Fitting a nanobody to cupin domain-containing protein 5

A glutamate with histidines for neighbours marks the site considered here, on cupin domain-containing protein 5 from Pseudonocardia. Around it lie nonpolar strand residues, a short helix and loops bearing arginines.

The target sequence is: MFQNNSVLVPTTLADAVIHLHGDGAAEAAARRGGTAPGRWTVAAVRARSDADLHSDVWERHADGDEVLCAMSGGFDVHVRAADGGRETVVALTAPGSAVVVPAATWHRVSVRDPGDLLAVTRRSGTTHEHVREPGRPR

The binder, a nanobody, starts as: QVQLVESGGGLVQPGGRLRLSCAASGFDLEDAIMQWYRQSPGTERELVAAIFIDDGSTDYGDSVKGRFTISRDNAKTTVYLEMNSLKPEDTATYYCSAFQDYRTYWGRGTQVTVSS

In silico complex, binder last:
């Protein structure tokens, strides 16, 4: 849908993201990926199963905290200590349930009930690691 | 618009080899996980191989370990699957997939048929 300066036009997060900049500006953009510094990105995903979220991969965002919100369905946010030790799980089971994942915290998300997950993420400095028992297809 | 286009499929004899390619466009792959999946008629889609574009680390399904190799080009726009020692049970449609920002993208698939 066309944007113009005199009319607010909605954006669907299924097809686009919103970038939040340090100066307070926000803009809708195509989903192009990347790790540009100095911004957070608001994205949403329809997750039908663990595969849609790559639940078998740990993620770590070194440069900022991440907000994860269950808009519908339910999700388990798995968090582990930096040394690869103890894991804990935060369940997001009511609509609007959210958690802040601190910067540089290894985490992964699995699907409890299919639904929509919203993420606000600073992707600069993002790294990945396979779950310790890798290689099993879902 | 994000697009994944597979190529390199075909008919091959048991013990043969093929190289599949997946060209990605409309997308900065820098933090993507790129994957190959396959599906035979009457079965569920299964993970064959994955590569983390950021550091080049890889993962493989048990049935292809040691026979298949996933890799990427230096420009990070194309992902390959080298398939060696092919068996009839490798016959399937092979799909390229990209995961980034909690979204999965799929190609249309390329057919691989292994038969004598």
């Amino acid at each position: 849908m066309f944007q113009n300066n005199s009319v607010l036009v909605p954006t669907t997060l299924a097809d686009a993201v919103i970038h939040l900049h340090g100066d307070g500006a926000a803009e809708a953009a195509a989903r192009r990926g990347g790790t540009a510094p100095g911004r957070w990105t608001v994205a949403a995903v329809r997750a039908r199963s663990d595969a849609d979220l790559h639940s078998d991969v740990w993620e770590r965002h070194a440069d900022g905290d991440e907000v994860l919100c269950a808009m519908s369905g339910g999700f388990d946010v798995h968090v582990r200590a930096a040394d690869g030790g103890r894991e804990t799980v935060v369940a997001l089971t009511a609509p609007g349930s959210a958690v802040v994942v601190p910067a540089a915290t290894w985490h992964r998300v699995s699907v409890r009930d299919p639904g929509d997950l919203l993420a606000v993420t600073r992707r600069s400095g993002t790294t990945h690691e396979h779950v310790r028992e890798p290689g099993r297809p879902r | 618009q994000v697009q994944l286009v597979e190529s390199g499929g075909g008919l091959v004899q048991p013990g043969g080899r093929l190289r599949l390619s997946c060209a990605a466009s409309g997308f900065d792959l820098e933090d993507a996980i790129m994957q190959w999946y396959r599906q035979s008629p009457g079965t569920e889609r299964e993970l064959v191989a994955a590569i983390f574009i950021d550091d080049g680390s890889t993962d493989y399904g048990d049935s292809v370990k040691g026979r298949f190799t996933i890799s990427r080009d230096n420009a990070k726009t194309t992902v390959y699957l080298e398939m060696n020692s092919l068996k009839p049970e490798d016959t399937a449609t092979y799909y390229c997939s990209a995961f980034q920002d909690y979204r999965t993208y799929w190609g249309r698939g390329t057919q691989v048929t292994v038969s004598s």

Residues are numbered sequentially along each chain, not by an antibody scheme. All structures and outcomes are a prediction model's expectations rather than measurements, and real binding may differ. Each design is built on the best design so far and compared with it.

The first design makes the change D101→L in CDR3, and predicted binding is stronger. The starting nanobody has no reliable placement on the target, so there are no old contacts to compare. The leucine rests against target A43 and R123, and its backbone hydrogen-bonds to target R31. It may fit this partly nonpolar patch better than the short, charged aspartate. The change is kept.

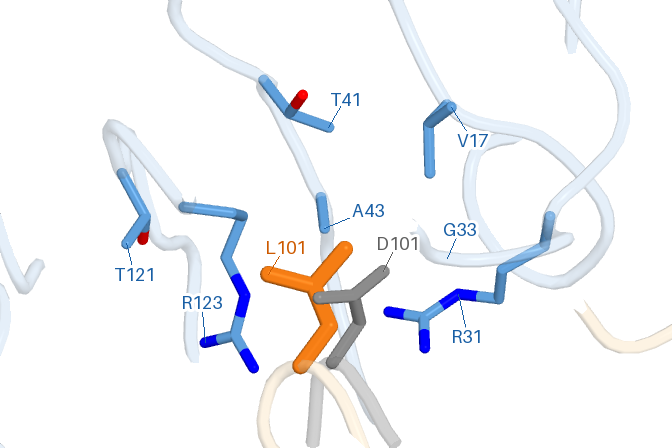
D101→L near target R31, A43 and R123, with the old side chain gray, the new one orange and target residues blue. Throughout, dashed lines are the polar contacts of just the one model drawn; the description keeps to bonds found in a majority of the models.

With T104→S, also in CDR3, predicted binding is about the same. Threonine hydrogen-bonds to the backbone of target A51 and D52 and leans on D52, whereas serine only grazes them. Binder Y102 and R103 also lose contact with target L117 and V45, respectively. These losses carry no evident cost, but with no gain either, threonine stays.

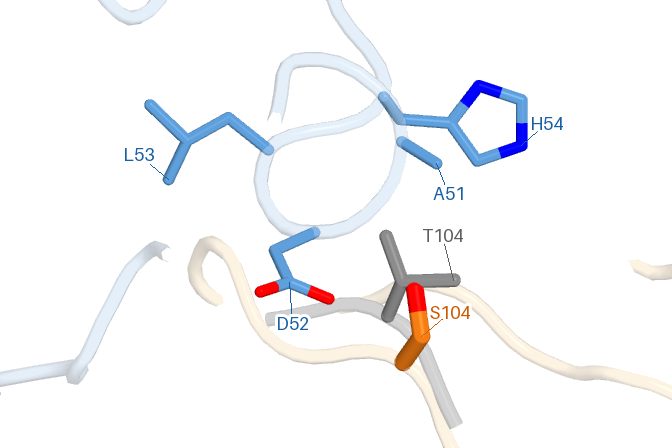
T104→S beside target A51, D52, L53 and H54.

In CDR1, I33→Y gives a better predicted binder. Isoleucine lies against target V57 and H128. Tyrosine preserves both contacts and also reaches target H130, forming a hydrogen bond. Nearby, binder D31 gains contacts with target G33 and R123, while binder D28, E30 and F52 lose theirs with target G34, T35 and H130, respectively. The likely advantage is a ring that covers the same surface and adds a polar tip. Tyrosine is carried forward.

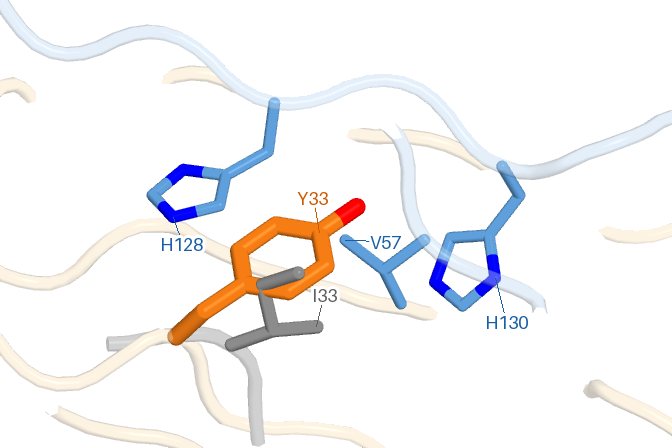
I33→Y with target V57, H128 and H130.

The next design carries L101→E, and predicted binding is weaker. Leucine here touches target T41, A43 and R123. Glutamate trades these contacts for a salt bridge and a backbone hydrogen bond to target R31, and binder F99 loses contact with target V57. In this setting the charge pair apparently does not repay the lost packing, and leucine remains.

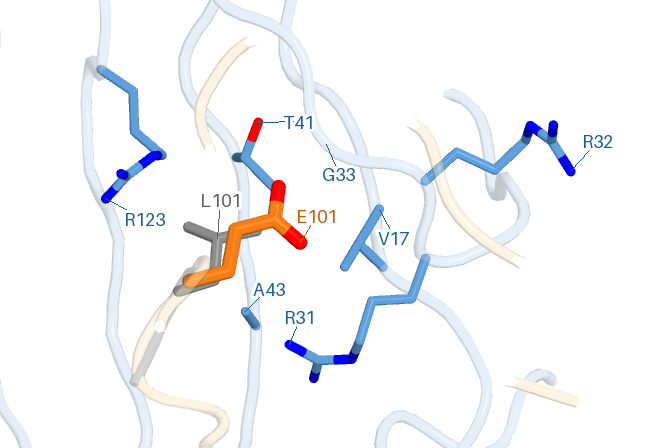
L101→E among target R31, T41, A43 and R123.

R103→V in CDR3 makes a poorer predicted binder. Arginine hydrogen-bonds to the backbone of target A14 and A44, although it sits near the like charge of target R31. Valine removes that repulsion and still touches target R31 and V45, but its side chain cannot form hydrogen bonds. Reach and polarity seem to outweigh the charge penalty, and arginine is retained.

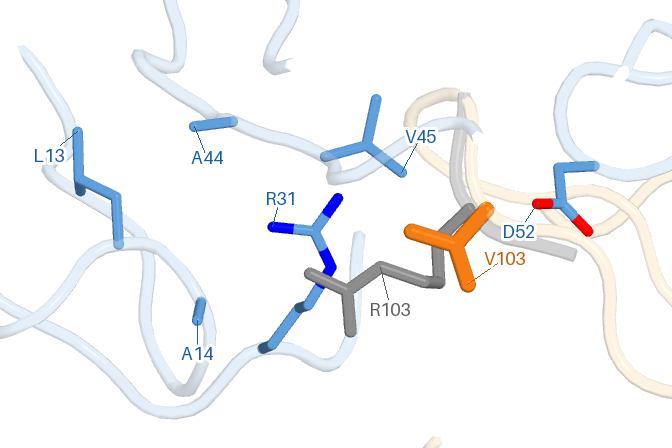
R103→V near target A14, R31, A44 and V45.

At the neighbouring position, Y102→K makes predicted binding stronger. Tyrosine hydrogen-bonds to target E66 and H107 and lies against a nonpolar lining of target L68, V109, L117 and A119. Lysine instead forms salt bridges with target E59 and E66 and hydrogen bonds with target H61 and H107. A flexible chain ending in a positive charge plausibly suits this cluster of glutamates and histidines, even though the ring's packing goes and binder Q35 loses touch with target H130. Lysine is adopted.

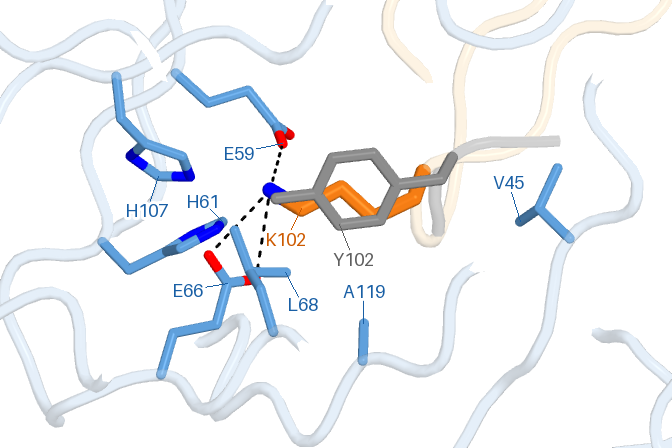
Y102→K among target E59, H61, E66 and H107.

L101→I leaves predicted binding essentially unchanged. Both isomers touch target R123, but isoleucine exchanges target T41 for V17 and R32 and makes a backbone hydrogen bond to target R31. Elsewhere, gains such as a hydrogen bond from binder Y37 to target H130 may offset the loss of binder D31's bonds to target R123. Leucine stays.

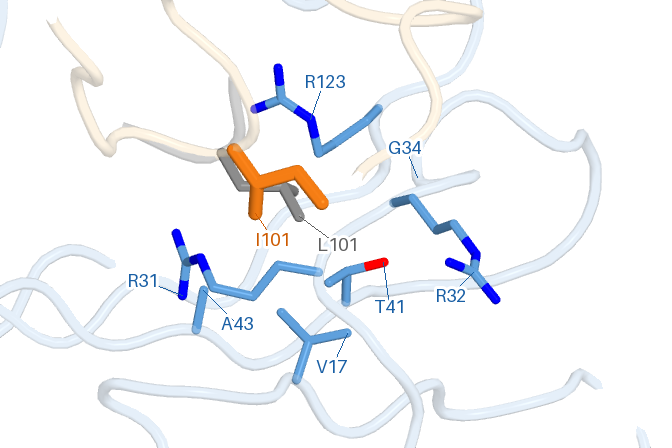
L101→I with target V17, R31, R32, T41 and R123.

Predicted binding is weaker after D59→Y in CDR2. Aspartate only brushes target H130, while tyrosine settles against it, as does binder A50. Binder L101 also gains a backbone hydrogen bond to target R31. These added contacts do not explain the decline, and the change is dropped.

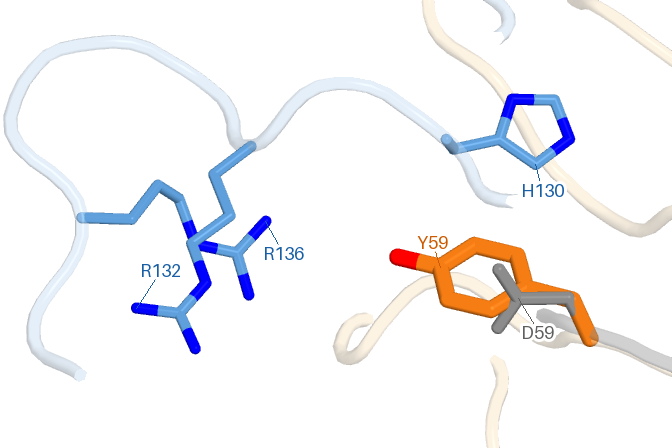
D59→Y near target H130, R132 and R136.

The design with R103→K is neither a better nor a poorer predicted binder. Lysine loses arginine's hydrogen bond to the backbone of target A14 but still lies against target R31 and V45. Taken with the valine result, this suggests that a long, positive side chain matters more than that particular bond. Arginine remains.

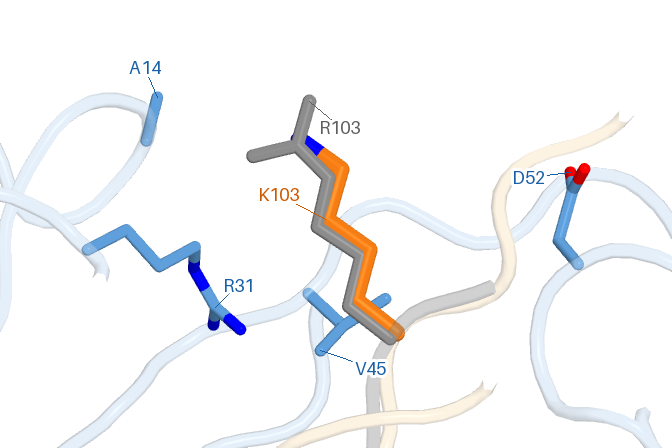
R103→K beside target A14, R31 and V45.

F27→W in CDR1 makes little difference to predicted binding. Phenylalanine scarcely reaches target R31 and R32, and tryptophan finds no lasting contact. Several other contacts shift, but the larger ring seems to have nothing to grip and is not kept.

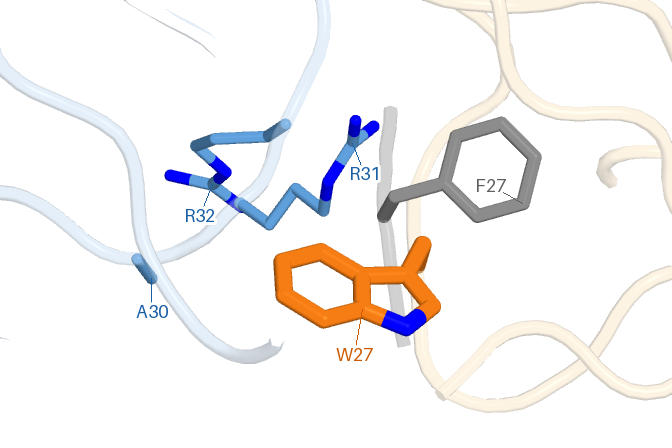
F27→W near target A30, R31 and R32.

T104→S is tried on the present best design, and predicted binding is stronger. Threonine now hydrogen-bonds to the backbone of target A51, D52 and H54. Serine keeps these bonds and adds others to the backbone of target L53 and to H54 itself. Binder W106 gains contact with target A51, while binder Q35 and Y37 stop resting on target H54. Lacking a methyl group, serine may fit this helix end more closely. The same change was neutral before I33→Y/Y102→K, so its value appears to depend on the rest of the interface. Serine is kept.

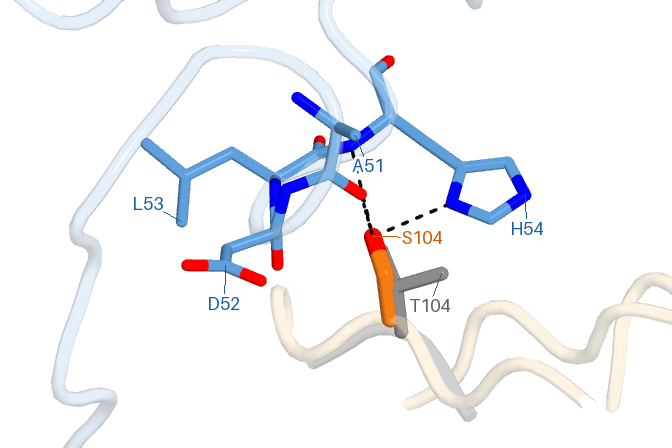
T104→S with the target stretch from A51 to H54.

Q35→T in CDR1 yields a better predicted binder. Glutamine hydrogen-bonds to target H54, whereas threonine sits against target H130. Binder Y37 gains a hydrogen bond to that same H130, and binder D31 meets target T35. The shorter side chain may let its neighbours settle closer, and it is carried forward.

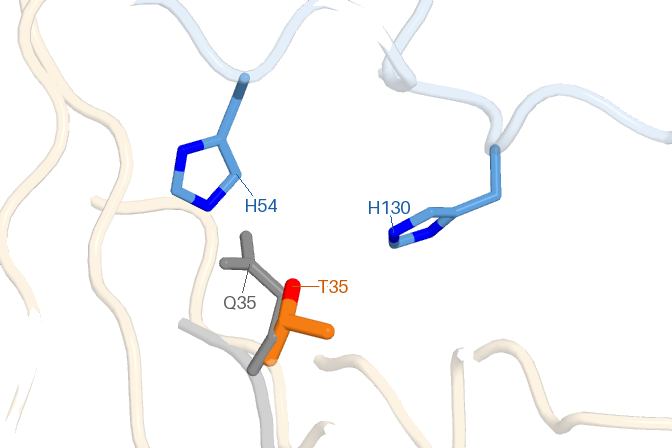
Q35→T with target H54 and H130.

On this background, L101→E leaves predicted binding about level. Glutamate keeps the backbone hydrogen bond to target R31 and the contact with target R123, and touches target G33 in place of T41. Binder R103 and Y105 lose hydrogen bonds to target A44 and R31, respectively. Since the earlier penalty does not recur, the position evidently need not always be nonpolar. Leucine is retained.

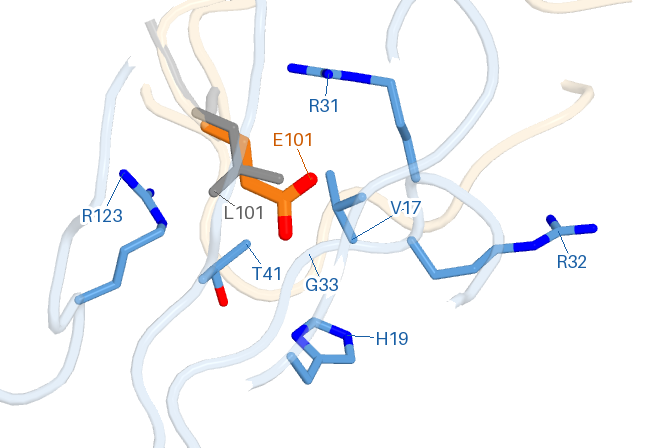
L101→E near target R31, G33, T41 and R123.

D28→I in CDR1 has no appreciable effect on predicted binding. Both side chains merely skim target R32 and G33, probably too lightly for their chemistry to matter. Aspartate stays.

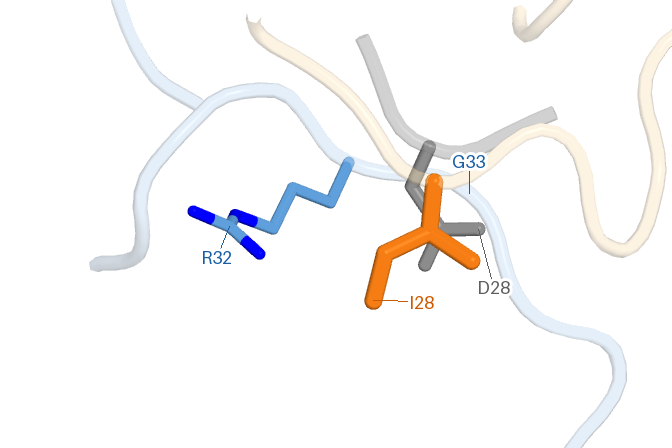
D28→I beside target R32 and G33.

In CDR2, D54→E gives a comparable predicted binder. Aspartate hardly reaches target T35, while the longer glutamate hydrogen-bonds to it. Such a bond to a loop may be worth little more than the bonds to water it replaces. The change is set aside.

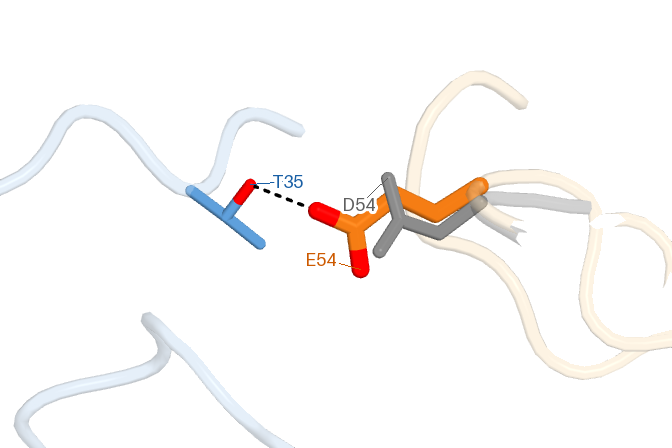
D54→E with target T35.

Predicted binding holds steady with D28→A. Aspartate's faint touch on target R32 and G33 gives way to no stable contact, which again suggests a peripheral position. Aspartate remains.

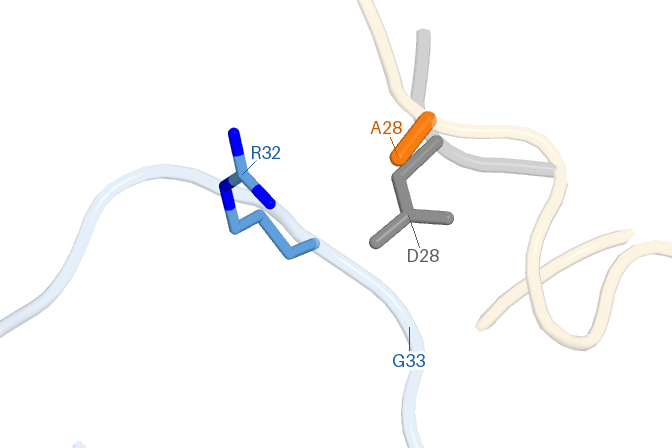
D28→A near target R32 and G33.

The best design overall carries I33→Y/Q35→T/D101→L/Y102→K/T104→S. It is a far better predicted binder than the start, and its interface is modelled with confidence.

Its sequence is: QVQLVESGGGLVQPGGRLRLSCAASGFDLEDAYMTWYRQSPGTERELVAAIFIDDGSTDYGDSVKGRFTISRDNAKTTVYLEMNSLKPEDTATYYCSAFQLKRSYWGRGTQVTVSS

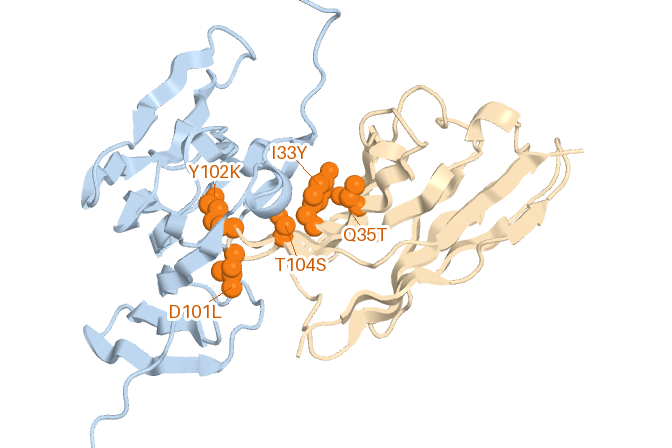
The whole final complex, with the target pale blue, the binder pale orange and side chains that differ from the start as orange spheres.

The predictions favor an interface centred on the binder's CDR3. Position 102 is best served by lysine, which reaches target E59, E66, H61 and H107. Position 104 suits a small hydroxyl side chain against the backbone of target A51 to H54, once the surrounding interface allows it. Position 103 takes a long, positive side chain. At 101, leucine lies against target T41 and R123, isoleucine does as well, and glutamate is tolerated only in some settings. A second patch, around target V57, H128 and H130, favors tyrosine at binder position 33 and a compact threonine at 35, supported by binder Y37, L47, F52 and F99.

The predictions argue against valine at binder position 103 and tyrosine at 59, where the final design's aspartate forms a salt bridge with target R132. They give little reason to pursue the changes tried at binder positions 27, 28 and 54, on the fringe of the interface.